The target is a bacterial DUF3782 domain-containing protein.

Target sequence: MTLGVREYHDLVNLLSLHPEWQEELRRLLLRDDFLALPRIVSALAEAQQRTEQSVKELAEAQQRTDQSVKELAEAQQRTDQSVKELAEAQRRTEQKVDRLGVAVGQLNTAFGSTVEEEAASVGGVIFRQKGYRILGESFSLPLNGEGEVDVVMALQDADGKPLWALMEAKARLSQRDVRRWAQRLRSAGWQKRLAKQGIVGPYLPYHYAIRLDLGARQALEEEGIGLLKSDGEAMPPREFIIPSN

Starting binder sequence: HKKKKDKDRDRDRRDRDRRDREREDRDLNRFVRVIIKLMKAPSKLRVTILELKLAPDPNSPEGQKLKAKIADQIKEVADIIKELVDAFLKLAAN

Co-folded model of the target and the binder:
């Protein structure tokens, strides 16, 4: 509890009316402890001033900290926006790469099927010109684990005898392609698989090619395989292949 | 309200990006289809030219039909080339 302003004035007024009470109070207060009071008050005032200065310094440090936190938050916001923009650009790039991958696959498939269709069409023209009758549509024949025959055409000669044109179609024909094709056509296992599909021979063997690599022409001659190109028959086959089945 | 304004801006950007992707996909798909046409149509023309080359009499009624077919196929290839230029310009505008 502290003395209020009213209680202080009442005490002063009372002491003013009673000089003998003043003297008794003076004797009690003028002990050595009372004479030290000005130094104690000065020490408290200096301590209060140091405390006020420390509070001011702390408030200024807090203000500098708040400003630094604000600047960091703004920099972080700019960084977050930049990262978001980069992530969006990366997603757009990935989507474009995926779409290009699909488009390249479509073009590659279309190119392969176009080469096979051209082989069948040129074959049709050449075989009719040679006097064969073409029986039905050409087809491709997958042989599980042993590759594929790109073009199979059922033919009939002038005597009504059946035979089969078998073609492998290549954009670029290598010597290795020719040797491999010839080996397959003469393989008893391969011939047996063809016979299971009703393709019992004789075989009329061809390659269709847009371009020949070095050594491919000589390999065709040596293996007796015919060659069709977009402008017609470049090399006739030497003989039919008669399956051993 | 600042958070709400950022959400509206993000939604609008996503909508624009989706429409842009859809347009780019359509333009790419059309370009691919035209290239496929350009692979196939010249092949048909080459085969018809071969048929005429091997015909016994190119001045017969059959030979005249092949010549007319060649003329039609040349026009088809020319039309595909015009379509290719248009599809390329549309794709390049993305």
């Amino acid at each position: 509890m502290t003395l209020g302003v009213r209680e202080y004035h009442d005490l002063v007024n009372l002491l003013s009316l009673h000089p003998e009470w003043q003297e008794e109070l003076r004797r009690l207060l003028l002990r050595d402890d009372f004479l030290a009071l000005p130094r104690i008050v000065s020490a408290l005032a200096e301590a209060q001033q140091r405390t006020e200065q420390s509070v001011k310094e702390l408030a200024e440090a807090q203000q500098r900290t708040d400003q630094s936190v604000k600047e960091l938050a703004e920099a972080q916001q700019r960084t977050d926006q930049s990262v978001k923009e980069l992530a969006e650009a990366q997603r757009r790039t990935e989507q474009k790469v995926d779409r290009l991958g699909v488009a390249v696959g479509q073009l590659n498939t279309a190119f392969g099927s176009t080469v096979e269709e051209e082989a069948a069409s040129v074959g049709g023209v050449i075989f009719r010109q040679k006097g064969y009758r073409i029986l039905g549509e050409s087809f491709s024949l997958p042989l599980n684990g042993e590759g594929e025959v790109d073009v199979v055409m059922a033919l009939q000669d002038a005597d009504g005898k059946p035979l089969w044109a078998l073609m492998e179609a290549k954009a670029r024909l290598s010597q290795r392609d020719v040797r491999r094709w010839a080996q397959r056509l003469r393989s008893a296992g391969w011939q047996k698989r063809l016979a299971k599909q009703g393709i019992v021979g004789p075989y009329l063997p061809y390659h269709y090619a847009i371009r020949l690599d070095l050594g491919a022409r000589q390999a065709l001659e040596e293996e007796g395989i015919g060659l069709l190109k977009s402008d017609g028959e470049a090399m006739p086959p030497r003989e039919f292949i008669i399956p051993s089945n | 309200h600042k958070k709400k304004k950022d959400k509206d801006r993000d939604r609008d950007r996503r909508d624009r990006d989706r429409r842009d992707r859809e347009r780019e996909d359509r333009d790419l798909n059309r370009f691919v289809r035209v290239i496929i046409k350009l692979m196939k149509a010249p092949s048909k023309l080459r085969v018809t030219i071969l048929e005429l080359k091997l015909a016994p009499d190119p001045n017969s009624p059959e030979g005249q039909k092949l010549k007319a077919k060649i003329a039609d196929q040349i026009k088809e290839v020319a039309d595909i080339i015009k379509e290719l230029v248009d599809a390329f310009l549309k794709l390049a505008a993305n």

All structures and outcomes described here were computed, and none was measured in an experiment.

The first trial, E24Y, replaced a glutamate in the binder's first helix that formed a salt bridge with the target's Arg99. The substitution was predicted to be advantageous, and the variant became the current lead. The pose shifted, and Tyr24 lay against the target's Lys96 and Arg99. Both have long hydrocarbon stems, and covering these with a ring may have been worth more than the ion pair.

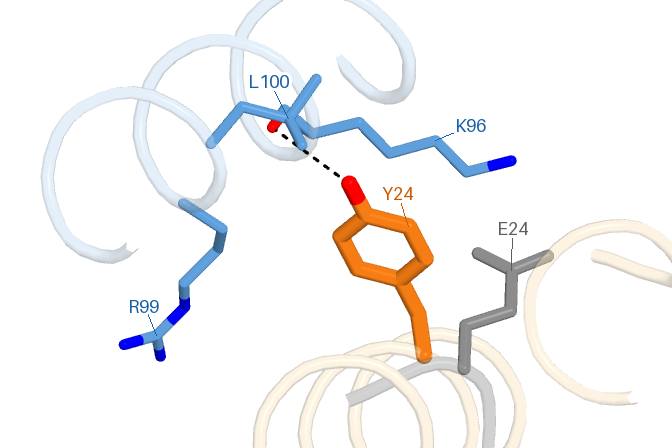
E24Y beside the target's Lys96, Arg99 and Leu100, with the old side chain in gray, the new one in orange and target residues in blue. The close-ups each come from a single predicted structure, whose polar contacts are dashed; the text goes by what most predictions agree on, which may be fewer bonds.

One turn along the helix, L28Y altered a leucine that rested on the target's Arg99, Leu100 and Ala103. Predicted affinity was much lower. No reliable pose emerged, possibly because the space could not accommodate a rigid aromatic ring.

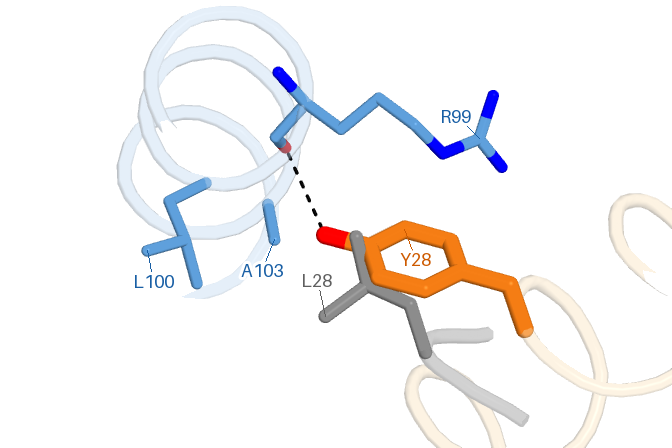
L28Y with the target's Arg99, Leu100 and Ala103.

P42L removed a first-helix proline that made no consistent contact with the target. This variant was predicted to bind more tightly and took over as the current lead. In a shifted pose, Leu42 reached the target's Leu29 and the binder's Leu50 gained contact with Asp231, although its Lys40 lost a salt bridge to Glu117. The added hydrophobic contact probably contributed, and relieving the helix of a proline may have too.

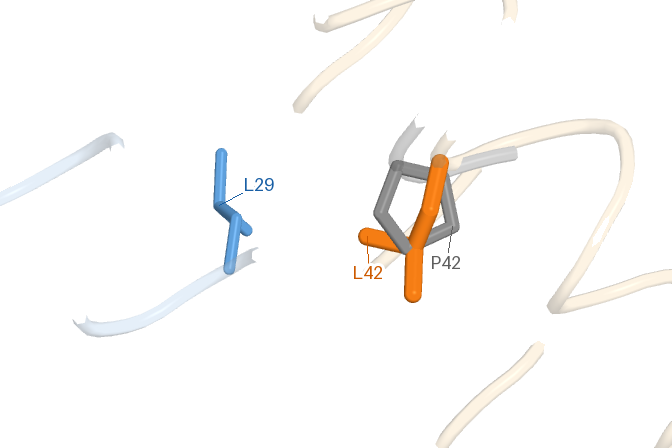
P42L near the target's Leu29, with the old binder overlaid on the new pose.

The neighboring substitution S43I replaced a serine that was hydrogen-bonded to the target's Glu118. It was expected to hurt considerably. Ile43 lay against Thr114 and Glu118, and the pose changed, moving the binder's Met39 from the target's Phe111 to Thr114. A nonpolar group beside the carboxylate was probably a poor exchange for a hydroxyl.

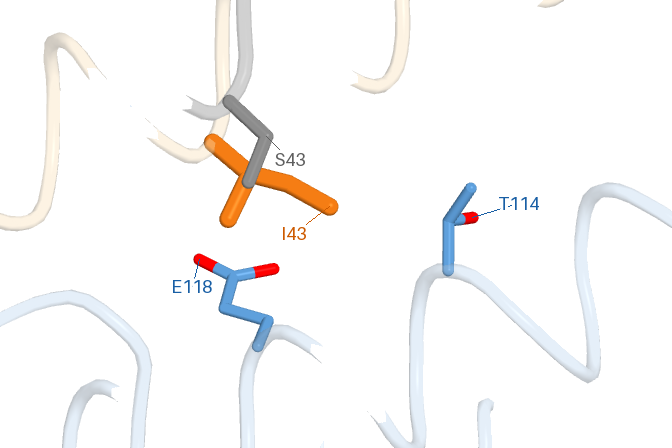
S43I with the target's Thr114 and Glu118.

L28A shortened the binder leucine lying on the target's Arg99, Leu100 and Ala103. The change was predicted to be severely damaging. Ala28 had no lasting contact, and the binder's Leu50 lost touch with Asp231. A methyl group was apparently too short to reach across.

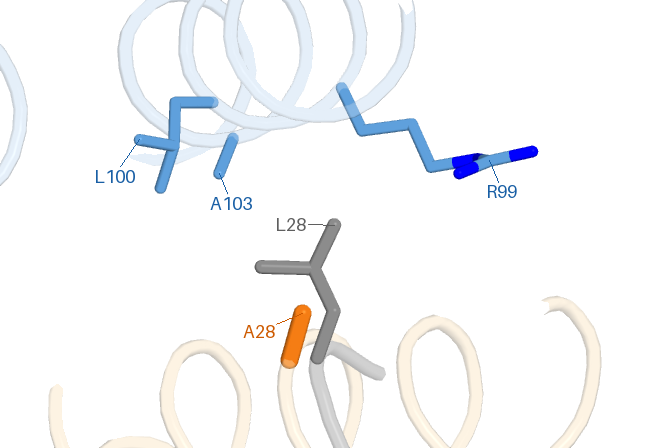
L28A with the target's Arg99, Leu100 and Ala103.

The next trial combined D25E and S43A. The binder's Asp25 had lain against the target's Arg99 in a salt bridge, while Ser43 had its hydrogen bond to Glu118. Together the substitutions gave a far lower predicted affinity. Glu25 preserved the interactions with Arg99, whereas Ala43 touched Glu118 without bonding to it. The missing hydroxyl was the likelier cause, although neither substitution was tried alone.

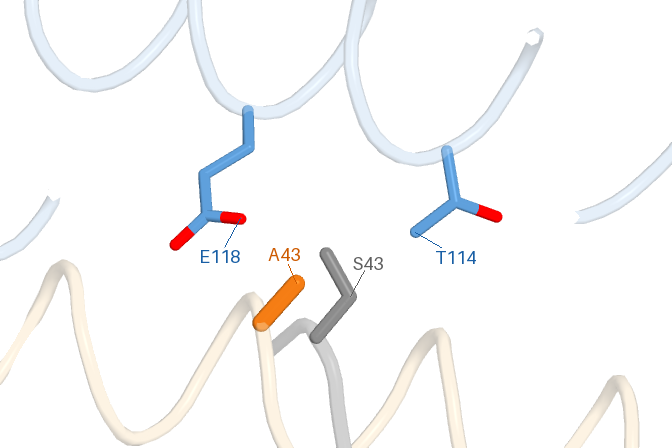
S43A with the target's Thr114 and Glu118.

R13E and K67R were also made together. The binder's Arg13 sat near a like charge, the target's Lys84. Lys67, in the second helix, touched the target's Val12 and Ser16 and hydrogen-bonded to the latter. The pair was predicted to be tolerated, with no clear gain, and was not kept. Neither new residue held a contact, so these interactions may have mattered little, or a benefit may have offset a loss.

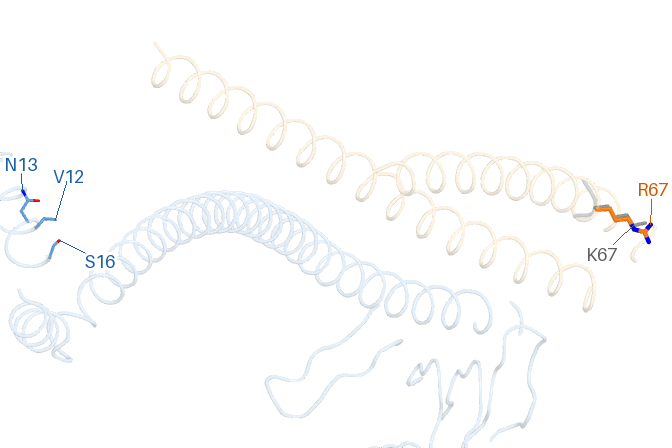
K67R with the target's Val12, Asn13 and Ser16.

Another pairing, Y24M with I36F, changed the binder tyrosine covering the target's Lys96 and Arg99 and an isoleucine resting on Ala110. The variant was predicted to bind much more weakly. Met24 only grazed Arg99, Phe36 stayed on Ala110, and in the altered pose the binder's Met39 gained contact with Thr114. Losing the broad tyrosine ring was a plausible cause, but the bulkier Phe36 could have shared responsibility.

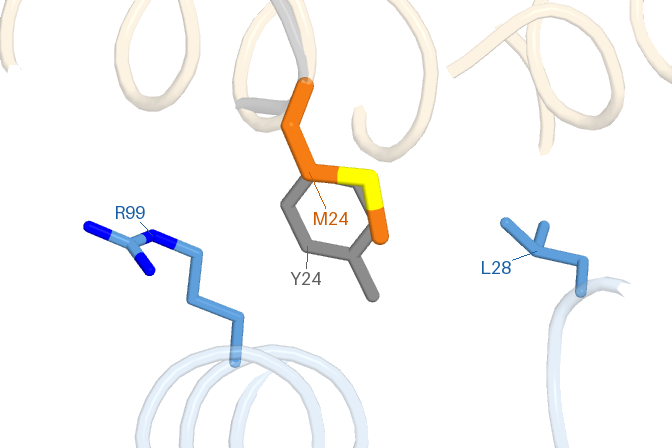
Y24M with the target's Leu28 and Arg99, the old binder overlaid on the new pose.

L50Q put an amide late in the first helix, where leucine nestled against the target's Val122, Val125, Asp231 and Gly232. It was expected to hurt badly, and the binder could not be placed with confidence. Glutamine is close to leucine in size, which suggested that polarity was the difficulty beside the valines.

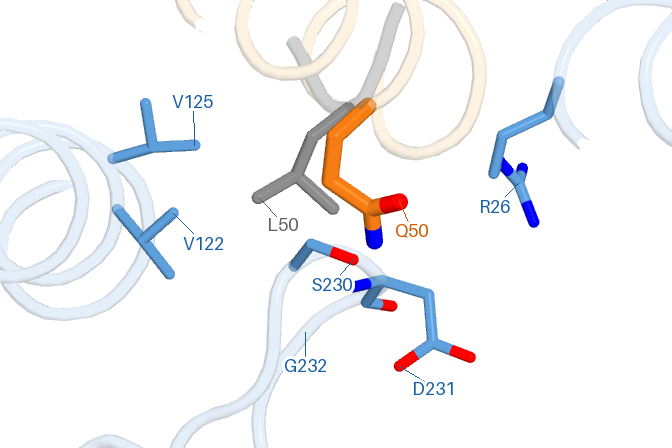
L50Q near the target's Val122, Val125, Asp231 and Gly232, with the variant overlaid on the earlier design's pose.

L50G removed the side chain from that same site between the target's valines and its loop. Predicted affinity fell steeply, again without a dependable pose. Glycine offered nothing to cover the hydrophobic surface and may also have loosened the helix.

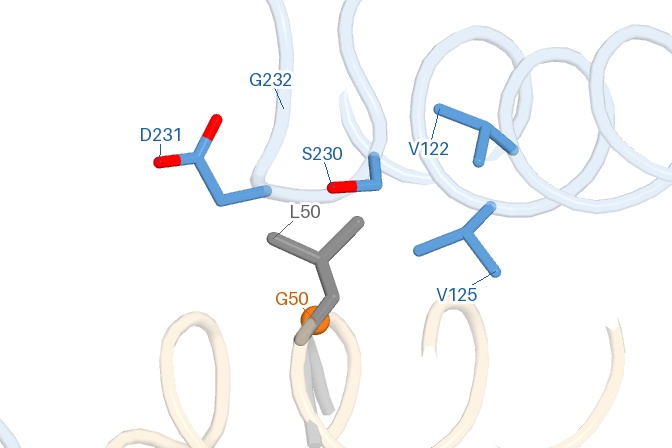
L50G with the target's Val122, Val125, Ser230, Asp231 and Gly232.

With L50Y, a larger, aromatic side chain faced the target's Val122, Val125, Asp231 and Gly232 in place of leucine. This was predicted to be highly damaging, and the pose remained uncertain. Taken together, the variants at position 50 suggested a site selective for both size and nonpolar character.

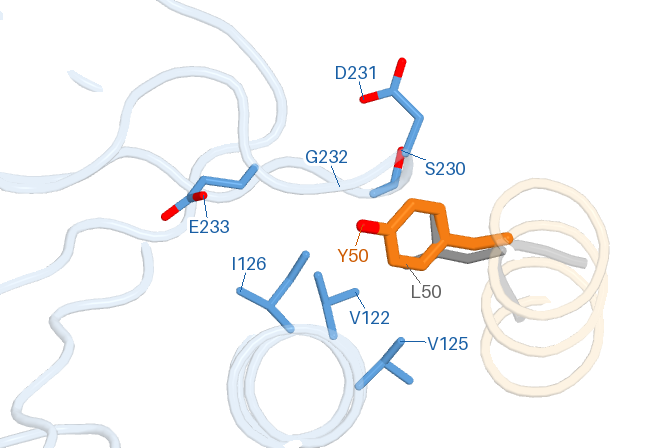
L50Y with the target's Val122, Val125, Ile126 and loop residues Ser230 to Glu233.

R13K exchanged one basic binder residue for another near the target's Lys84. Predicted affinity was essentially unchanged, and the current lead was retained. Lys13 found no regular partner, consistent with a position that contributed little.

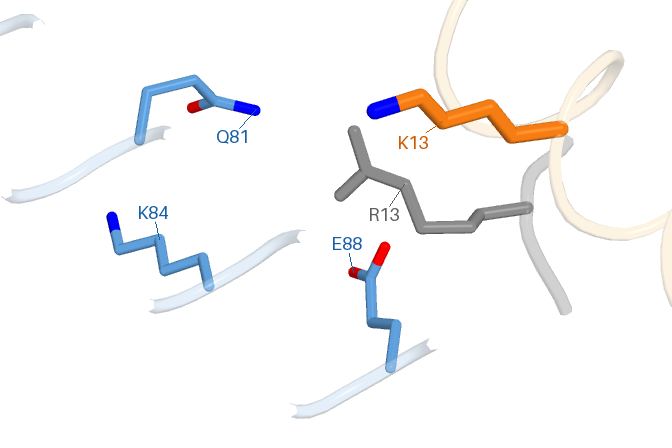
R13K with the target's Gln81, Lys84 and Glu88.

R21Y and L28V were then introduced together in the first helix. Arg21 had merely brushed the target's Gln95, while Leu28 lay on Arg99, Leu100 and Ala103. The combination was expected to help and became the current lead. Tyr21 settled against Gln95 and Arg99, Val28 touched only Arg99, and the binder's Leu42 added contact with Phe34. The new ring may have compensated for the smaller residue at 28, with valine retaining a reach that alanine lacked, but the individual contributions were not separated.

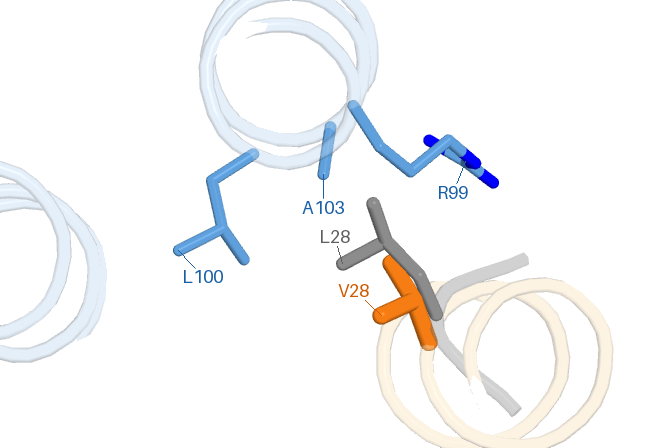
L28V with the target's Arg99, Leu100 and Ala103.

On this background, L50G was paired with K67I. The binder's Leu50 still occupied the site by the target's Val122, Val125, Asp231 and Gly232, and Lys67 still touched Val12 and bonded to Ser16. Predicted affinity was far lower. Gly50 scarcely met Ser230 and Asp231, while Ile67 lay on Tyr8 and Val12. The binder's Met39 gained contact with Leu107, but its Lys53 lost a hydrogen bond to the Asp231 backbone, and its Ile70 and Lys75 left Val12 and Tyr8, respectively. Given its earlier effect alone, L50G probably accounted for much of the decline.

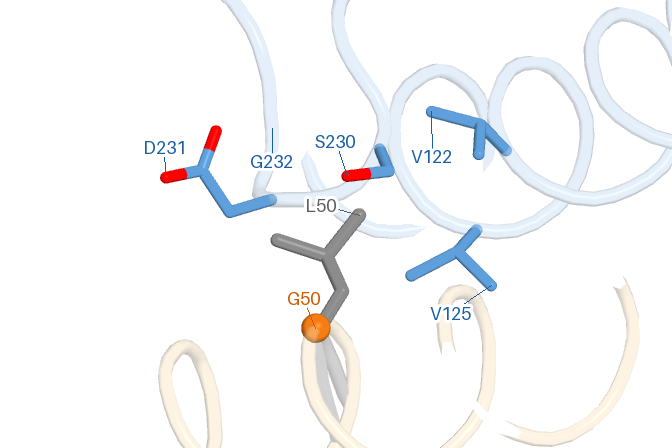
L50G with the target's Val122, Val125, Ser230, Asp231 and Gly232.

S43H offered a larger polar group in place of the binder serine bonded to the target's Glu118. Much weaker binding was predicted. His43 pressed against Glu118 and hydrogen-bonded to Ser121 instead. The binder's Leu38 and Leu42 came away from Phe34, and its Leu45 from Leu29. Every replacement for Ser43 had lost the bond to Glu118, and here the ring's bulk may also have disturbed nearby hydrophobic packing.

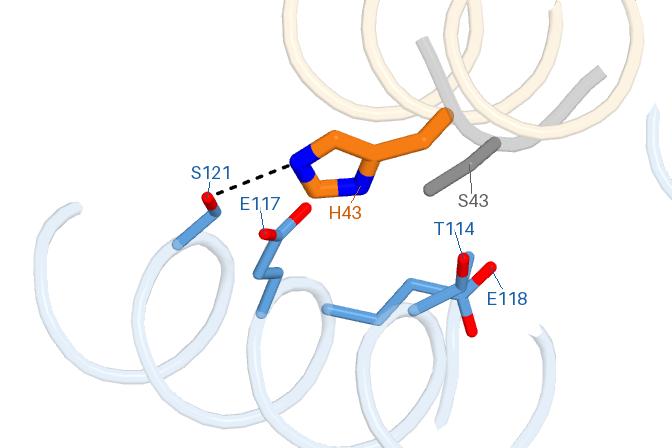
S43H with the target's Thr114, Glu117, Glu118 and Ser121.

Y24E restored the original glutamate where the binder's tyrosine now covered the target's Lys96, Arg99 and Leu100 and hydrogen-bonded to the Lys96 backbone. The reversal was predicted to be very damaging. Glu24 made only glancing contact with Lys96 and Arg99, and the pose moved. The binder's Asp25 gained packing against Arg99, but its Leu42, Leu45 and Arg46 lost Phe34, Leu29 and Leu30, respectively. Complementary charge seemed unable to replace the ring's broad contact.

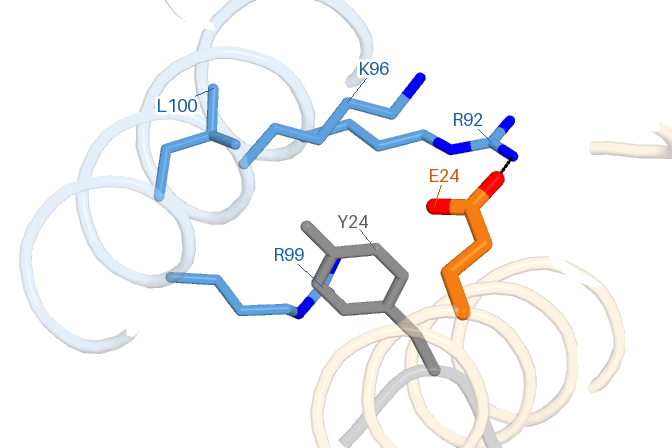
Y24E with the target's Arg92, Lys96, Arg99 and Leu100.

In the second helix, K75Q neutralized a lysine that leaned on the target's Tyr8. It was predicted to be tolerated, with little overall change, and was not adopted. Gln75 had no persistent contact, the binder's Leu38 and Leu42 lost Phe34, and its Ile70 lost Val12. The contacts did not explain why these losses cost so little.

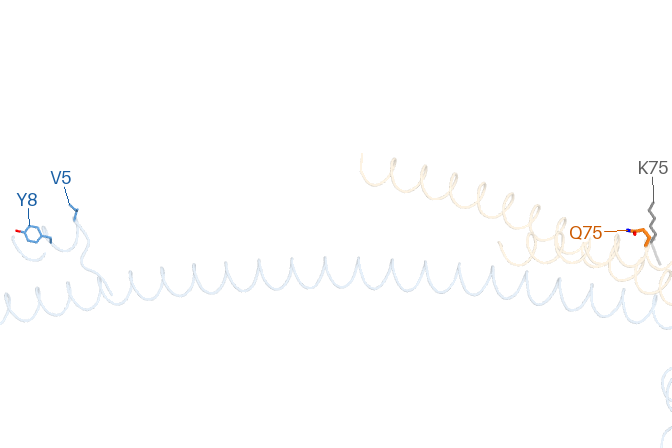
K75Q with the target's Val5 and Tyr8.

The best design carried R21Y, E24Y, L28V and P42L. It had a confidently modelled interface and was predicted to bind far more tightly than the starting binder.

Final binder sequence: HKKKKDKDRDRDRRDRDRRDYERYDRDVNRFVRVIIKLMKALSKLRVTILELKLAPDPNSPEGQKLKAKIADQIKEVADIIKELVDAFLKLAAN

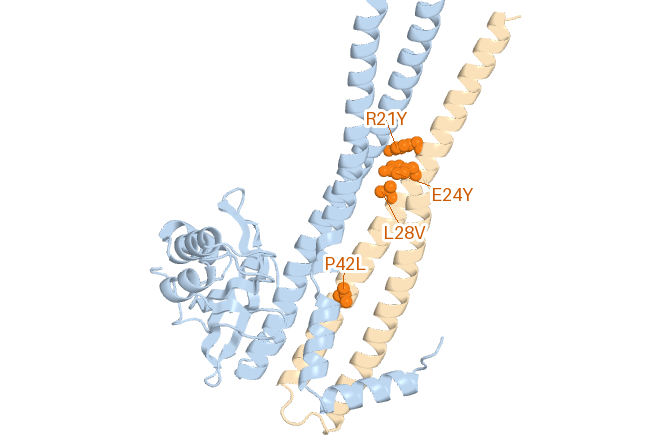
The final complex, with the target in pale blue, the binder in pale orange and the side chains that differ from the start as orange spheres.

For this target, the predictions favored a long binder helix that engaged several separate patches. Around the target's Lys96, Arg99 and Leu100, they preferred tyrosine to glutamate at binder position 24. Position 28 suited a medium-sized aliphatic residue, either leucine or, alongside Tyr21, valine. Further along, they favored Leu42 against the target's Leu29 and Phe34, the small hydroxyl-bearing Ser43 bonded to Glu118, and Leu50 between Val122, Val125 and the Asp231–Gly232 loop. The binder's Val32, Ile35, Ile36 and Met39 supplied nonpolar contact along the target's Ala103 to Phe111, though none was varied alone.

Binder positions 13, 67 and 75 appeared more permissive. The changes to avoid, according to the predictions, were losing the ring at 24, placing alanine or tyrosine at 28, giving up serine at 43, and making position 50 polar, empty or aromatic.